Scientist: A tryptophan in a surface loop is the most distinctive residue of this site, with hydrophobic residues and glutamates around it. The target is a tail fiber assembly protein from Enterobacteriaceae, perhaps a single domain of it.

Target sequence: MSVYAVVNSDGAIVNTILWDGKSEWVKPKGMDVVLCSETEGVIGGTYRDGVFSPPPEIAPPKSESIAEAEQTRITLLSDAALAIAPLQDAVDLGIATADEQQELTEWKQYRVQVNRIDTSTSPDVVWPEKPQT

Starting binder, a 93-residue minibinder: GPPSAEIELEDGNTLVLRPVERRYDGRLRPRLNVLQRPSPKAPEDVQFNQPPGPPAYEILRSPEKQRAFVEELRRRAEAQGLRLRVLKIFRFQ

Predicted structure:
């Protein structure tokens, strides 16, 4: 069984089939059946002069993009919390070094920036870079 | 490899669902491709585009998402005047 594209007279791919190239079936009138791969044979794409072209890019649902960004935010906030906790303890105990105080400030600034990101602008969200250590 | 699922249609056609990567917003995303296995009895022209939805790996892991995907195919088949007869075989690749 191989994948074939069913191509109309305009060169548009209107269907994709699994066929052995031999078994009888009712071929649509005025259409060509062209061997292809699953990445070439995409309904809405085109076949012209031996060349497959993809259909216009289809964006994923906005709700899927927003959910991906929300998961990213959760991960980044968790990373910040893990970095902040021991630094904050050192400050609270009065034993933080100057470097630890600086690092704490940088991680807290990062956490504020991450929390303020508007994920409803997905997929155009730009995440801040983590503090360097 | 073997198809992830097969759905027999009332007209004798079979839809074969297979994982495939599709490009969306410059990213490759795993989707379930819907391929038709033709039959001598089938109507000439039945089109099943991949429905919108979660990536293939999420569907393959979740019985709830599998049901939703099949129900969407049923709705699309009914819109074309077909009644979807279910023979479901989900296999992991």
């Amino acid at each position: 069984m191989s994948v074939y594209a069913v191509v109309n007279s305009d060169g548009a791919i209107v269907n994709t089939i699994l066929w052995d190239g031999k078994s009888e079936w009712v071929k649509p009138k005025g259409m060509d059946v062209v061997l292809c791969s699953e990445t070439e044979g995409v309904i809405g794409g085109t076949y012209r002069d031996g060349v497959f072209s993809p259909p216009p890019e289809i964006a994923p649902p906005k709700s899927e993009s927003i959910a991906e960004a929300e998961q990213t935010r959760i991960t980044l906030l968790s990373d910040a919390a893990l970095a902040i906790a021991p630094l904050q303890d050192a400050v609270d105990l009065g034993i933080a070094t100057a470097d630890e105080q600086q690092e704490l400030t940088e991680w807290k600034q990062y956490r504020v920036q991450v929390n303020r990101i508007d994920t409803s602008t997905s997929p155009d969200v730009v995440w801040p870079e983590k503090p360097q250590t | 490899g073997p198809p992830s699922a097969e759905i027999e249609l009332e007209d004798g056609n079979t839809l074969v669902l297979r994982p495939v990567e599709r490009r969306y917003d410059g990213r490759l995303r795993p989707r379930l491709n819907v391929l038709q296995r033709p039959s001598p009895k089938a109507p000439e022209d039945v089109q099943f585009n991949q429905p919108p939805g979660p990536p293939a790996y999420e569907i393959l892991r979740s019985p709830e998402k599998q049901r939703a995907f099949v129900e969407e195919l049923r709705r699309r088949a009914e819109a074309q005047g077909l009644r979807l007869r279910v023979l479901k075989i989900f296999r992991f690749q």

Colleague: That tryptophan is target W25. Binder P38 packs against it and target I17, while binder L35 covers target V3, T16 and L18. Around this greasy patch, binder R18, R29 and R31 form salt bridges with target E38, E64 and E68. Everything here, structures and binding effects alike, is computed, and no experiment has tested it.

Scientist: The first step is D25E. Binder D25 sits in a loop, where its backbone hydrogen-bonds to target E57 and it packs on target A59 and P60. What does the longer acid do?

Colleague: It is predicted to weaken binding greatly, so the starting design remains the parent. The model gives no reliable placement for E25, so its new contacts can't be described. The charge is unchanged, so the likely problem is the extra length in a close-fitting loop.

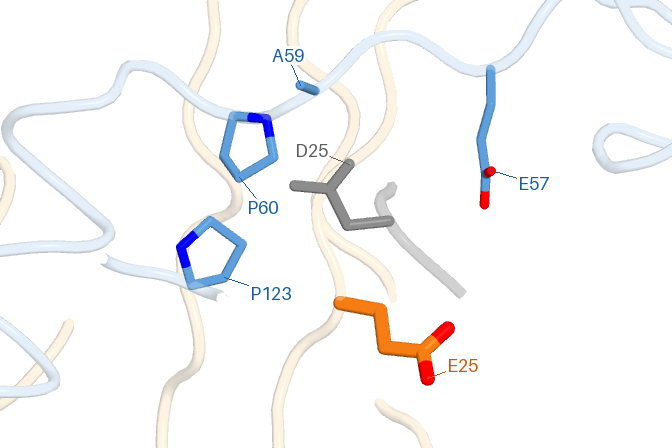
Close-up of D25E, with the old side chain in gray, the new one in orange and target residues E57, A59, P60 and P123 in blue. Here and below, any dashes link polar atoms that lie close in one sampled model; some don't hold up in repeat predictions, and the text doesn't count them.

Scientist: Next is G53N, also in a binder loop. G53 only grazes target E64. Does a polar side chain matter there?

Colleague: Predicted affinity is higher, and G53N becomes the parent. N53 itself makes just light contact with target P60 and P61. Elsewhere, binder R18 now packs on target L18, Y24 on A59 and D45 on P28, while V20 loses its packing on E38. These are modest shifts, and they don't clearly explain the gain.

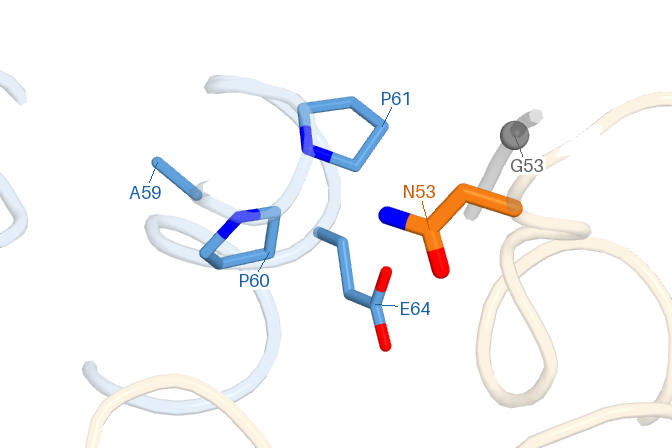
Close-up of G53N with target residues A59, P60, P61 and E64.

Scientist: With N53 in place, the following step is D25E again. D25 still has its backbone hydrogen bond to target E57 and packs on P60. Is the answer different in this parent?

Colleague: No, the variant is again predicted to bind much worse, and the parent stays. E25 has no trustworthy position in the model either. Extra length remains the simplest inference.

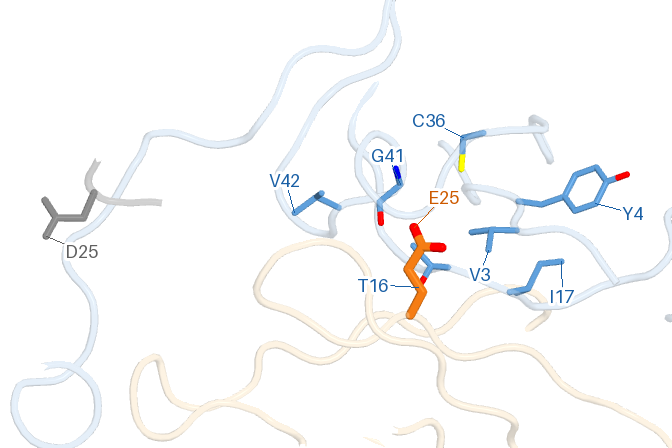
Close-up of D25E in the N53 parent, with target residues including V3, T16, G41 and V42.

Scientist: Now four substitutions together: R22V/D25E/R31D/P38E. In the parent, binder R22 packs on target V42, D25 holds E57 through its backbone, R31 has a salt bridge with E64, and P38 packs on I17 and W25. How does the set fare?

Colleague: Binding is predicted to weaken severely, so nothing is carried forward. None of the four new side chains can be placed with confidence. R31D would set a negative charge near target E64, and P38E would put one by a hydrophobic patch. Either could hurt, but D25E alone already does, and the step can't divide the blame.

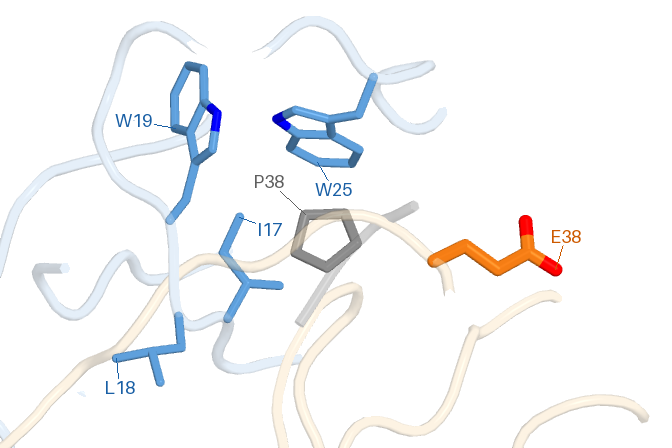
Close-up of P38E, one of the four substitutions, with target residues I17, L18, W19 and W25.

Scientist: The next step is R22G by itself. R22 lies on a binder strand and packs on target V42. What if its side chain is removed?

Colleague: Predicted affinity is much lower, and the parent keeps R22. The model offers no dependable pose for the variant. Glycine has no side chain to cover V42, which is a plausible reason for the loss.

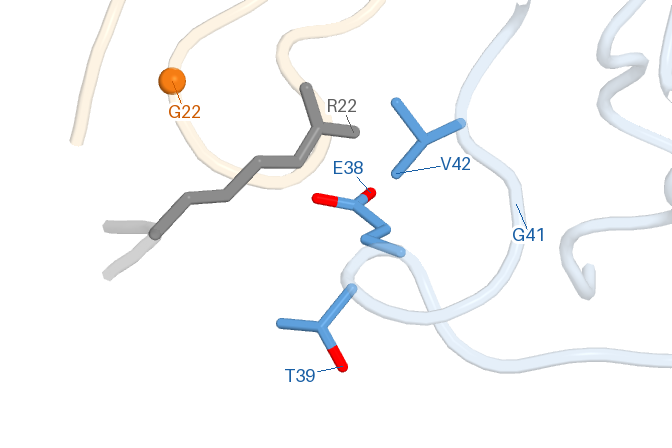
Close-up of R22G with target residues E38, T39, G41 and V42.

Scientist: Then D45A, in the binder loop near the tryptophan. D45 packs on target P28. Does trading a charge for a small nonpolar group change much?

Colleague: This one is predicted to strengthen binding, and D45A joins the parent. A45 now packs on target W25. Binder V20 regains its packing on E38, N33 gains a hydrogen bond to E38, and the backbone of V46 gains one to N15. Probably a small nonpolar side chain suits the tryptophan's surface better than a charged one.

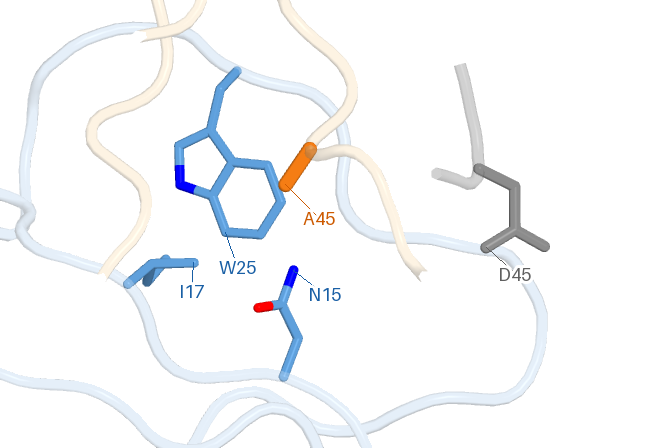
Close-up of D45A with target residues N15, I17 and W25.

Scientist: D25E returns in this newer parent, where D25 has its backbone hydrogen bond to target E57 and packs on P60. What now?

Colleague: The model expects much weaker binding once more, so D25 stays. E25 again lacks a credible pose. The new neighbors at positions 45 and 53 don't make the longer side chain tolerable.

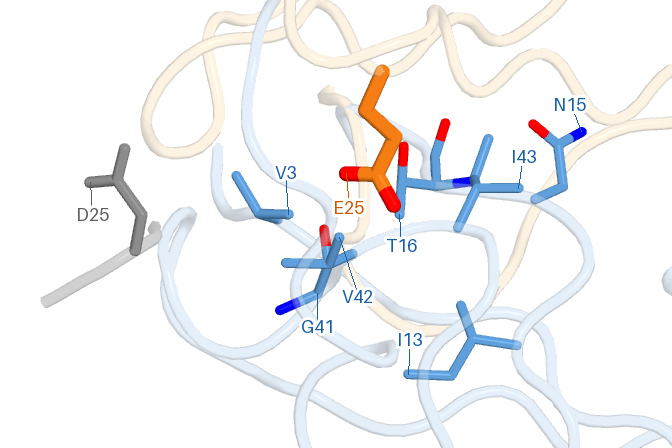
Close-up of D25E in the A45 parent, with target residues including V3, N15, T16 and V42.

Scientist: The step after that is V46P. The backbone of binder V46 hydrogen-bonds to target N15. Can proline stand in?

Colleague: It can: the variant is predicted to bind better and becomes the parent. P46 keeps the backbone hydrogen bond to N15, while neighboring Q47 loses its packing on target M31. The contacts show what is preserved, but not where the improvement comes from.

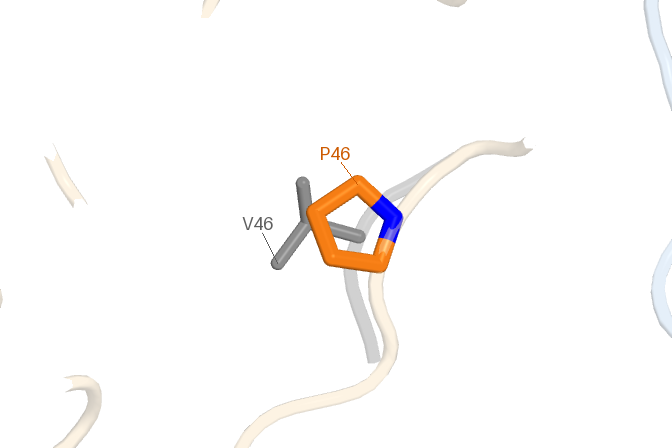
Close-up of V46P, where no target residue is close enough to be drawn.

Scientist: D25E is up again, now with P46 present. D25 bonds to target E57 through its backbone and packs on A59 and P60. Does the outcome move?

Colleague: It doesn't. Predicted affinity is far lower, the pose of E25 is unreliable, and the parent is unchanged. Across every parent so far, one extra carbon in the side chain goes with a large predicted loss.

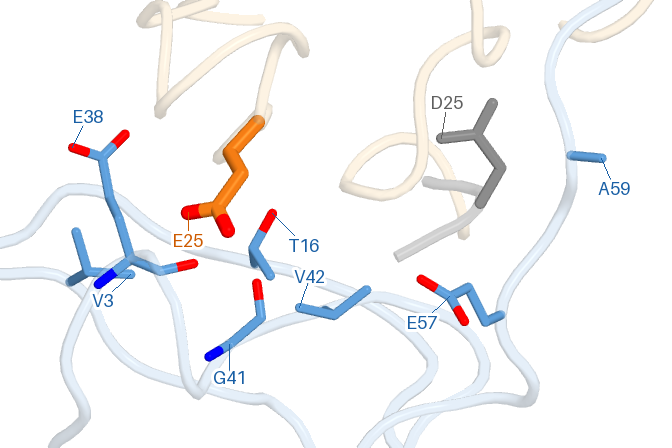
Close-up of D25E in the P46 parent, with target residues including E38, V42, E57 and A59.

Scientist: Now L35W, on a binder strand. L35 packs on target V3, T16 and L18. Would a large aromatic ring cover more?

Colleague: It covers a different set, and it is predicted to bind worse, so L35 remains. W35 packs on target T16, I17, L18 and E38 but gives up V3, and the whole binder shifts. Binder P43 and Q47 pick up packing on E24 and P28, and Q50 a hydrogen bond to N15. In exchange, D25 loses its backbone bond to E57 and Q47 its packing on V14. Tryptophan is probably too bulky for this spot.

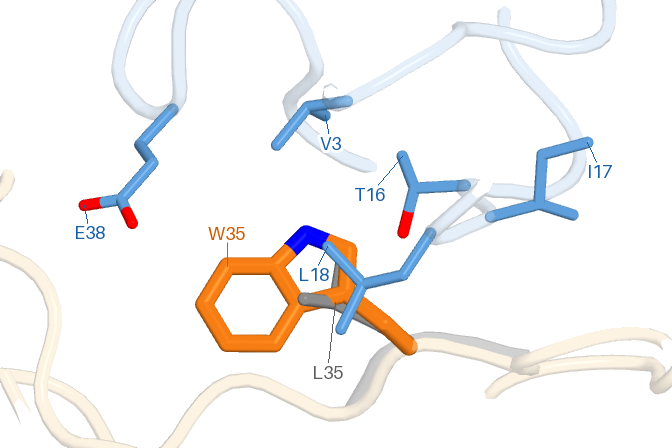
Close-up of L35W with target residues V3, T16, I17, L18 and E38.

Scientist: Q47Y is next. Binder Q47 is a loop residue that packs on target V14. What does tyrosine do?

Colleague: Binding is predicted to weaken, and the parent keeps Q47. Y47 merely brushes target N15. Binder P51 gains packing on I43, but Q50 loses its own there, and V34 loses a backbone hydrogen bond to T16. The larger ring seems not to settle over V14.

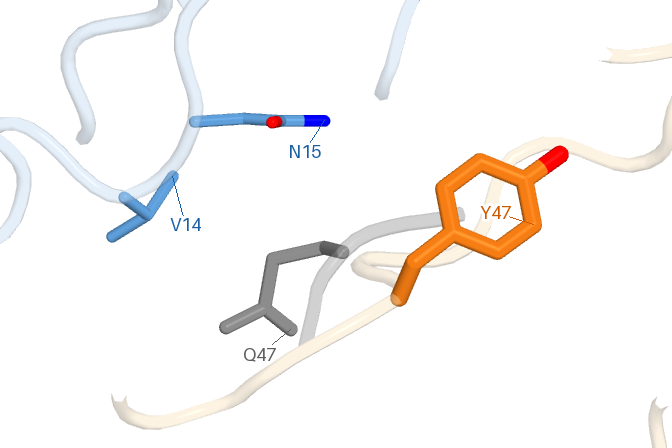
Close-up of Q47Y with target residues V14 and N15.

Scientist: One position along is F48S. F48 touches target V14 only lightly. How much rides on that phenylalanine?

Colleague: A lot, by this prediction: affinity drops sharply, and the parent stays as it is. S48 has no lasting target contact. Binder Y24 gains packing on E57, and P55 loses its packing on E64. Changes this small don't account for so large a loss.

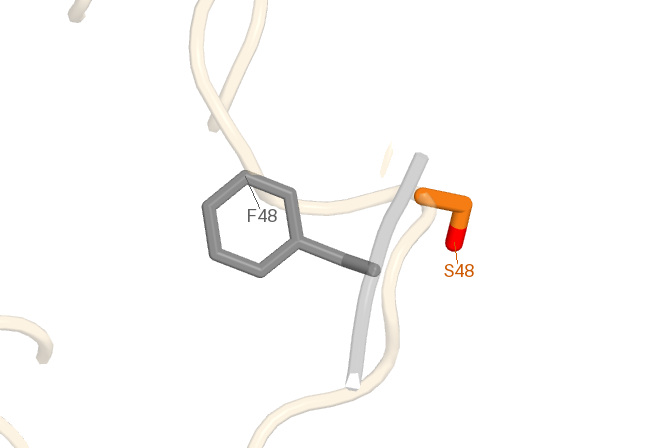
Close-up of F48S, where no target residue is close enough to be drawn.

Scientist: The next substitution is V20G, on a binder strand. V20 packs on target E38. What follows when that side chain goes?

Colleague: The variant is predicted to bind worse and is not kept. G20 has no steady contact with the target. Binder A56 and I59 gain contacts with E64 and E68, but V34 loses its backbone bond to T16, Q47 its packing on V14, and P55 its packing on E64. Losing the side chain's bulk is the likeliest cause.

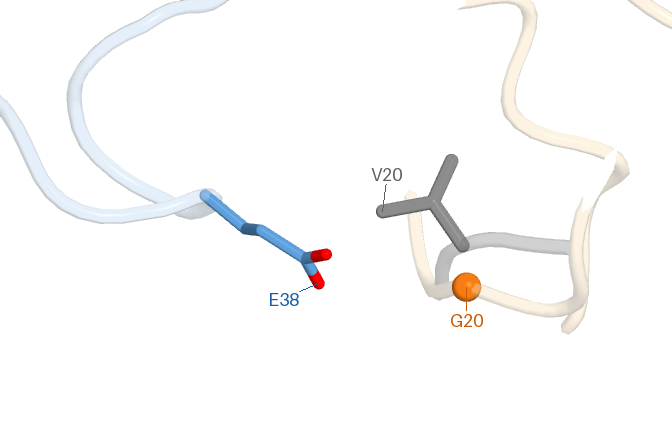
Close-up of V20G with target residue E38.

Scientist: Back to position 47 with Q47E. Q47 packs on target V14, and glutamate is close to it in size. Does the charge matter?

Colleague: It appears to. Predicted affinity is lower, and Q47 stays in the parent, even though E47 still packs on V14. A negative charge beside a nonpolar valine is a reasonable suspect.

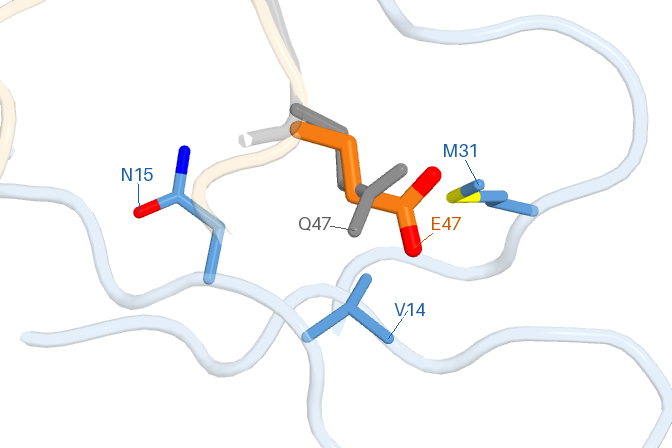
Close-up of Q47E with target residues V14, N15 and M31.

Scientist: Now a combined step, Q36L/Q47L/F48S/L82K. Binder Q36 pairs backbone to backbone with target T16 and L18, Q47 packs on V14, F48 grazes V14, and L82 has no steady target contact. What does the group do?

Colleague: It is predicted to strengthen binding, and all four substitutions enter the parent. L36 keeps the backbone pairing and adds packing on target I17. L47 makes a backbone hydrogen bond to N15, S48 packs on V14, and K82 still has no steady contact. Binder A45 now packs on V26 and P28, and P46 on W25, while V20, R22 and E44 lose packing. More nonpolar contact may help, but the credit can't be divided. F48S alone is predicted to do badly, so its effect seems to depend on its companions.

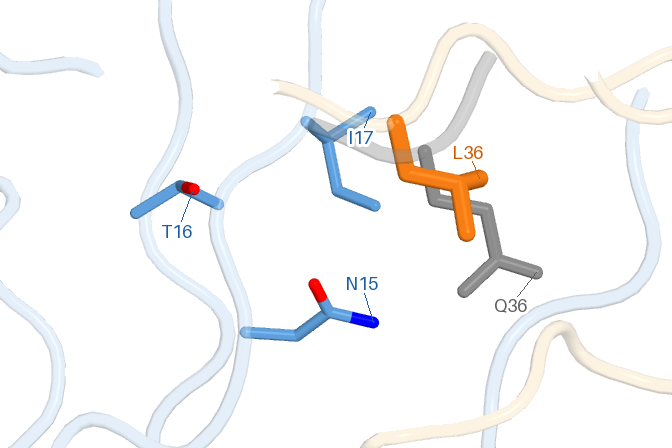
Close-up of Q36L, one of the four substitutions, with target residues N15, T16 and I17.

Scientist: The following step is P43S, in a loop. P43 only skims target V26. Is serine an adequate replacement?

Colleague: Not according to the model, which predicts weaker binding, so P43 stays. S43 skims V26 just as lightly. Binder R23 and D25 gain packing on E57 and A59, but N33 loses its hydrogen bond to E38. That lost polar contact may contribute, though the picture is not conclusive.

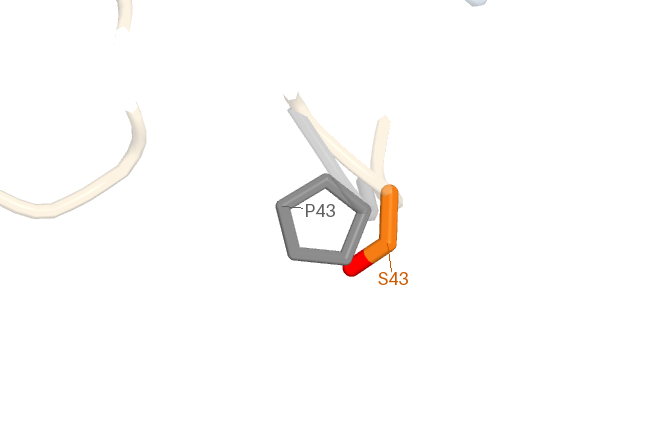
Close-up of P43S, where no target residue is close enough to be drawn.

Scientist: V20I revisits the strand. In this parent V20 barely meets target E38. Does a slightly larger side chain help?

Colleague: It makes more contact, packing on target E38 and T39, yet it is predicted to bind worse, and V20 is retained. Binder N49 gains a backbone pairing with V14, while P52 loses its packing on I43. The contacts don't explain the result well. Perhaps added nonpolar bulk is a poor match for a charged glutamate.

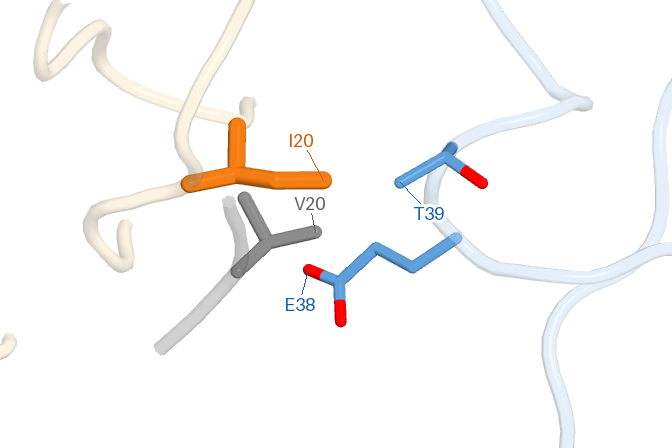
Close-up of V20I with target residues E38 and T39.

Scientist: Then R22Y. The side chain of binder R22 now hydrogen-bonds to the backbone of target E38. Can tyrosine take over?

Colleague: Predicted affinity is lower, and the parent keeps its arginine. Y22 packs on target V42 and P55, but the hydrogen bond to E38 is gone, and binder P52 loses its packing on I43. The new packing probably doesn't repay the lost polar contact.

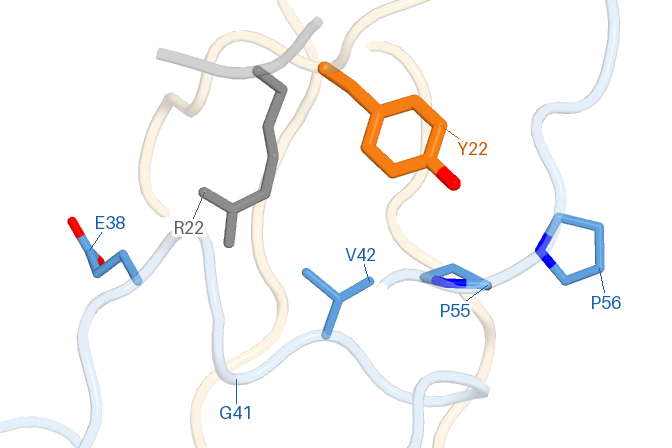
Close-up of R22Y with target residues E38, G41, V42, P55 and P56.

Scientist: Which design stands at the end?

Colleague: The parent carrying G53N, D45A, V46P and Q36L/Q47L/F48S/L82K, which is predicted to bind far better than the start.

Final binder sequence: GPPSAEIELEDGNTLVLRPVERRYDGRLRPRLNVLLRPSPKAPEAPLSNQPPNPPAYEILRSPEKQRAFVEELRRRAEAQGKRLRVLKIFRFQ

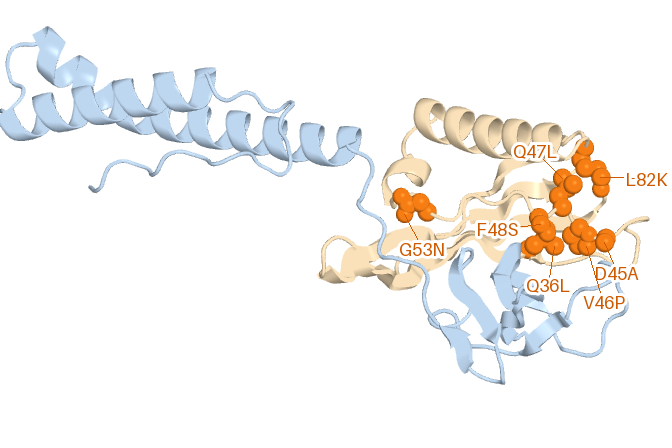
The whole final complex, with the target in pale blue, the binder in pale orange and the side chains that differ from the start as orange spheres.

Scientist: So what does this target want from a binder?

Colleague: The predictions favor a nonpolar center with a basic rim. At the center, binder L35 fills the space by target V3, T16 and L18, and tryptophan looks too large there. P38 covers I17 and W25, and a small nonpolar residue at 45 is favored over aspartate near W25, V26 and P28. Proline is favored at 46.

On the rim, binder R18, R29 and R31 answer target E38, E68 and E64. Acidic side chains facing those glutamates are best avoided on charge grounds, though R31D is only tried alongside other changes. R22 is worth keeping, since both glycine and tyrosine are predicted to weaken binding.

Size matters too. D25 should stay aspartate, because glutamate fails badly in every parent tried. V20 is favored over both glycine and isoleucine, and P43 over serine. At 53, asparagine is favored over glycine, for reasons the contacts leave open.

Scientist: And positions 36, 47 and 48?

Colleague: Leucine at 36 and 47 with serine at 48 is favored as a set, together with K82. At 47, tyrosine and glutamate each look worse than glutamine, and serine at 48 looks harmful without its companions. Those leucines are best treated as part of a package, not as lessons proven one by one.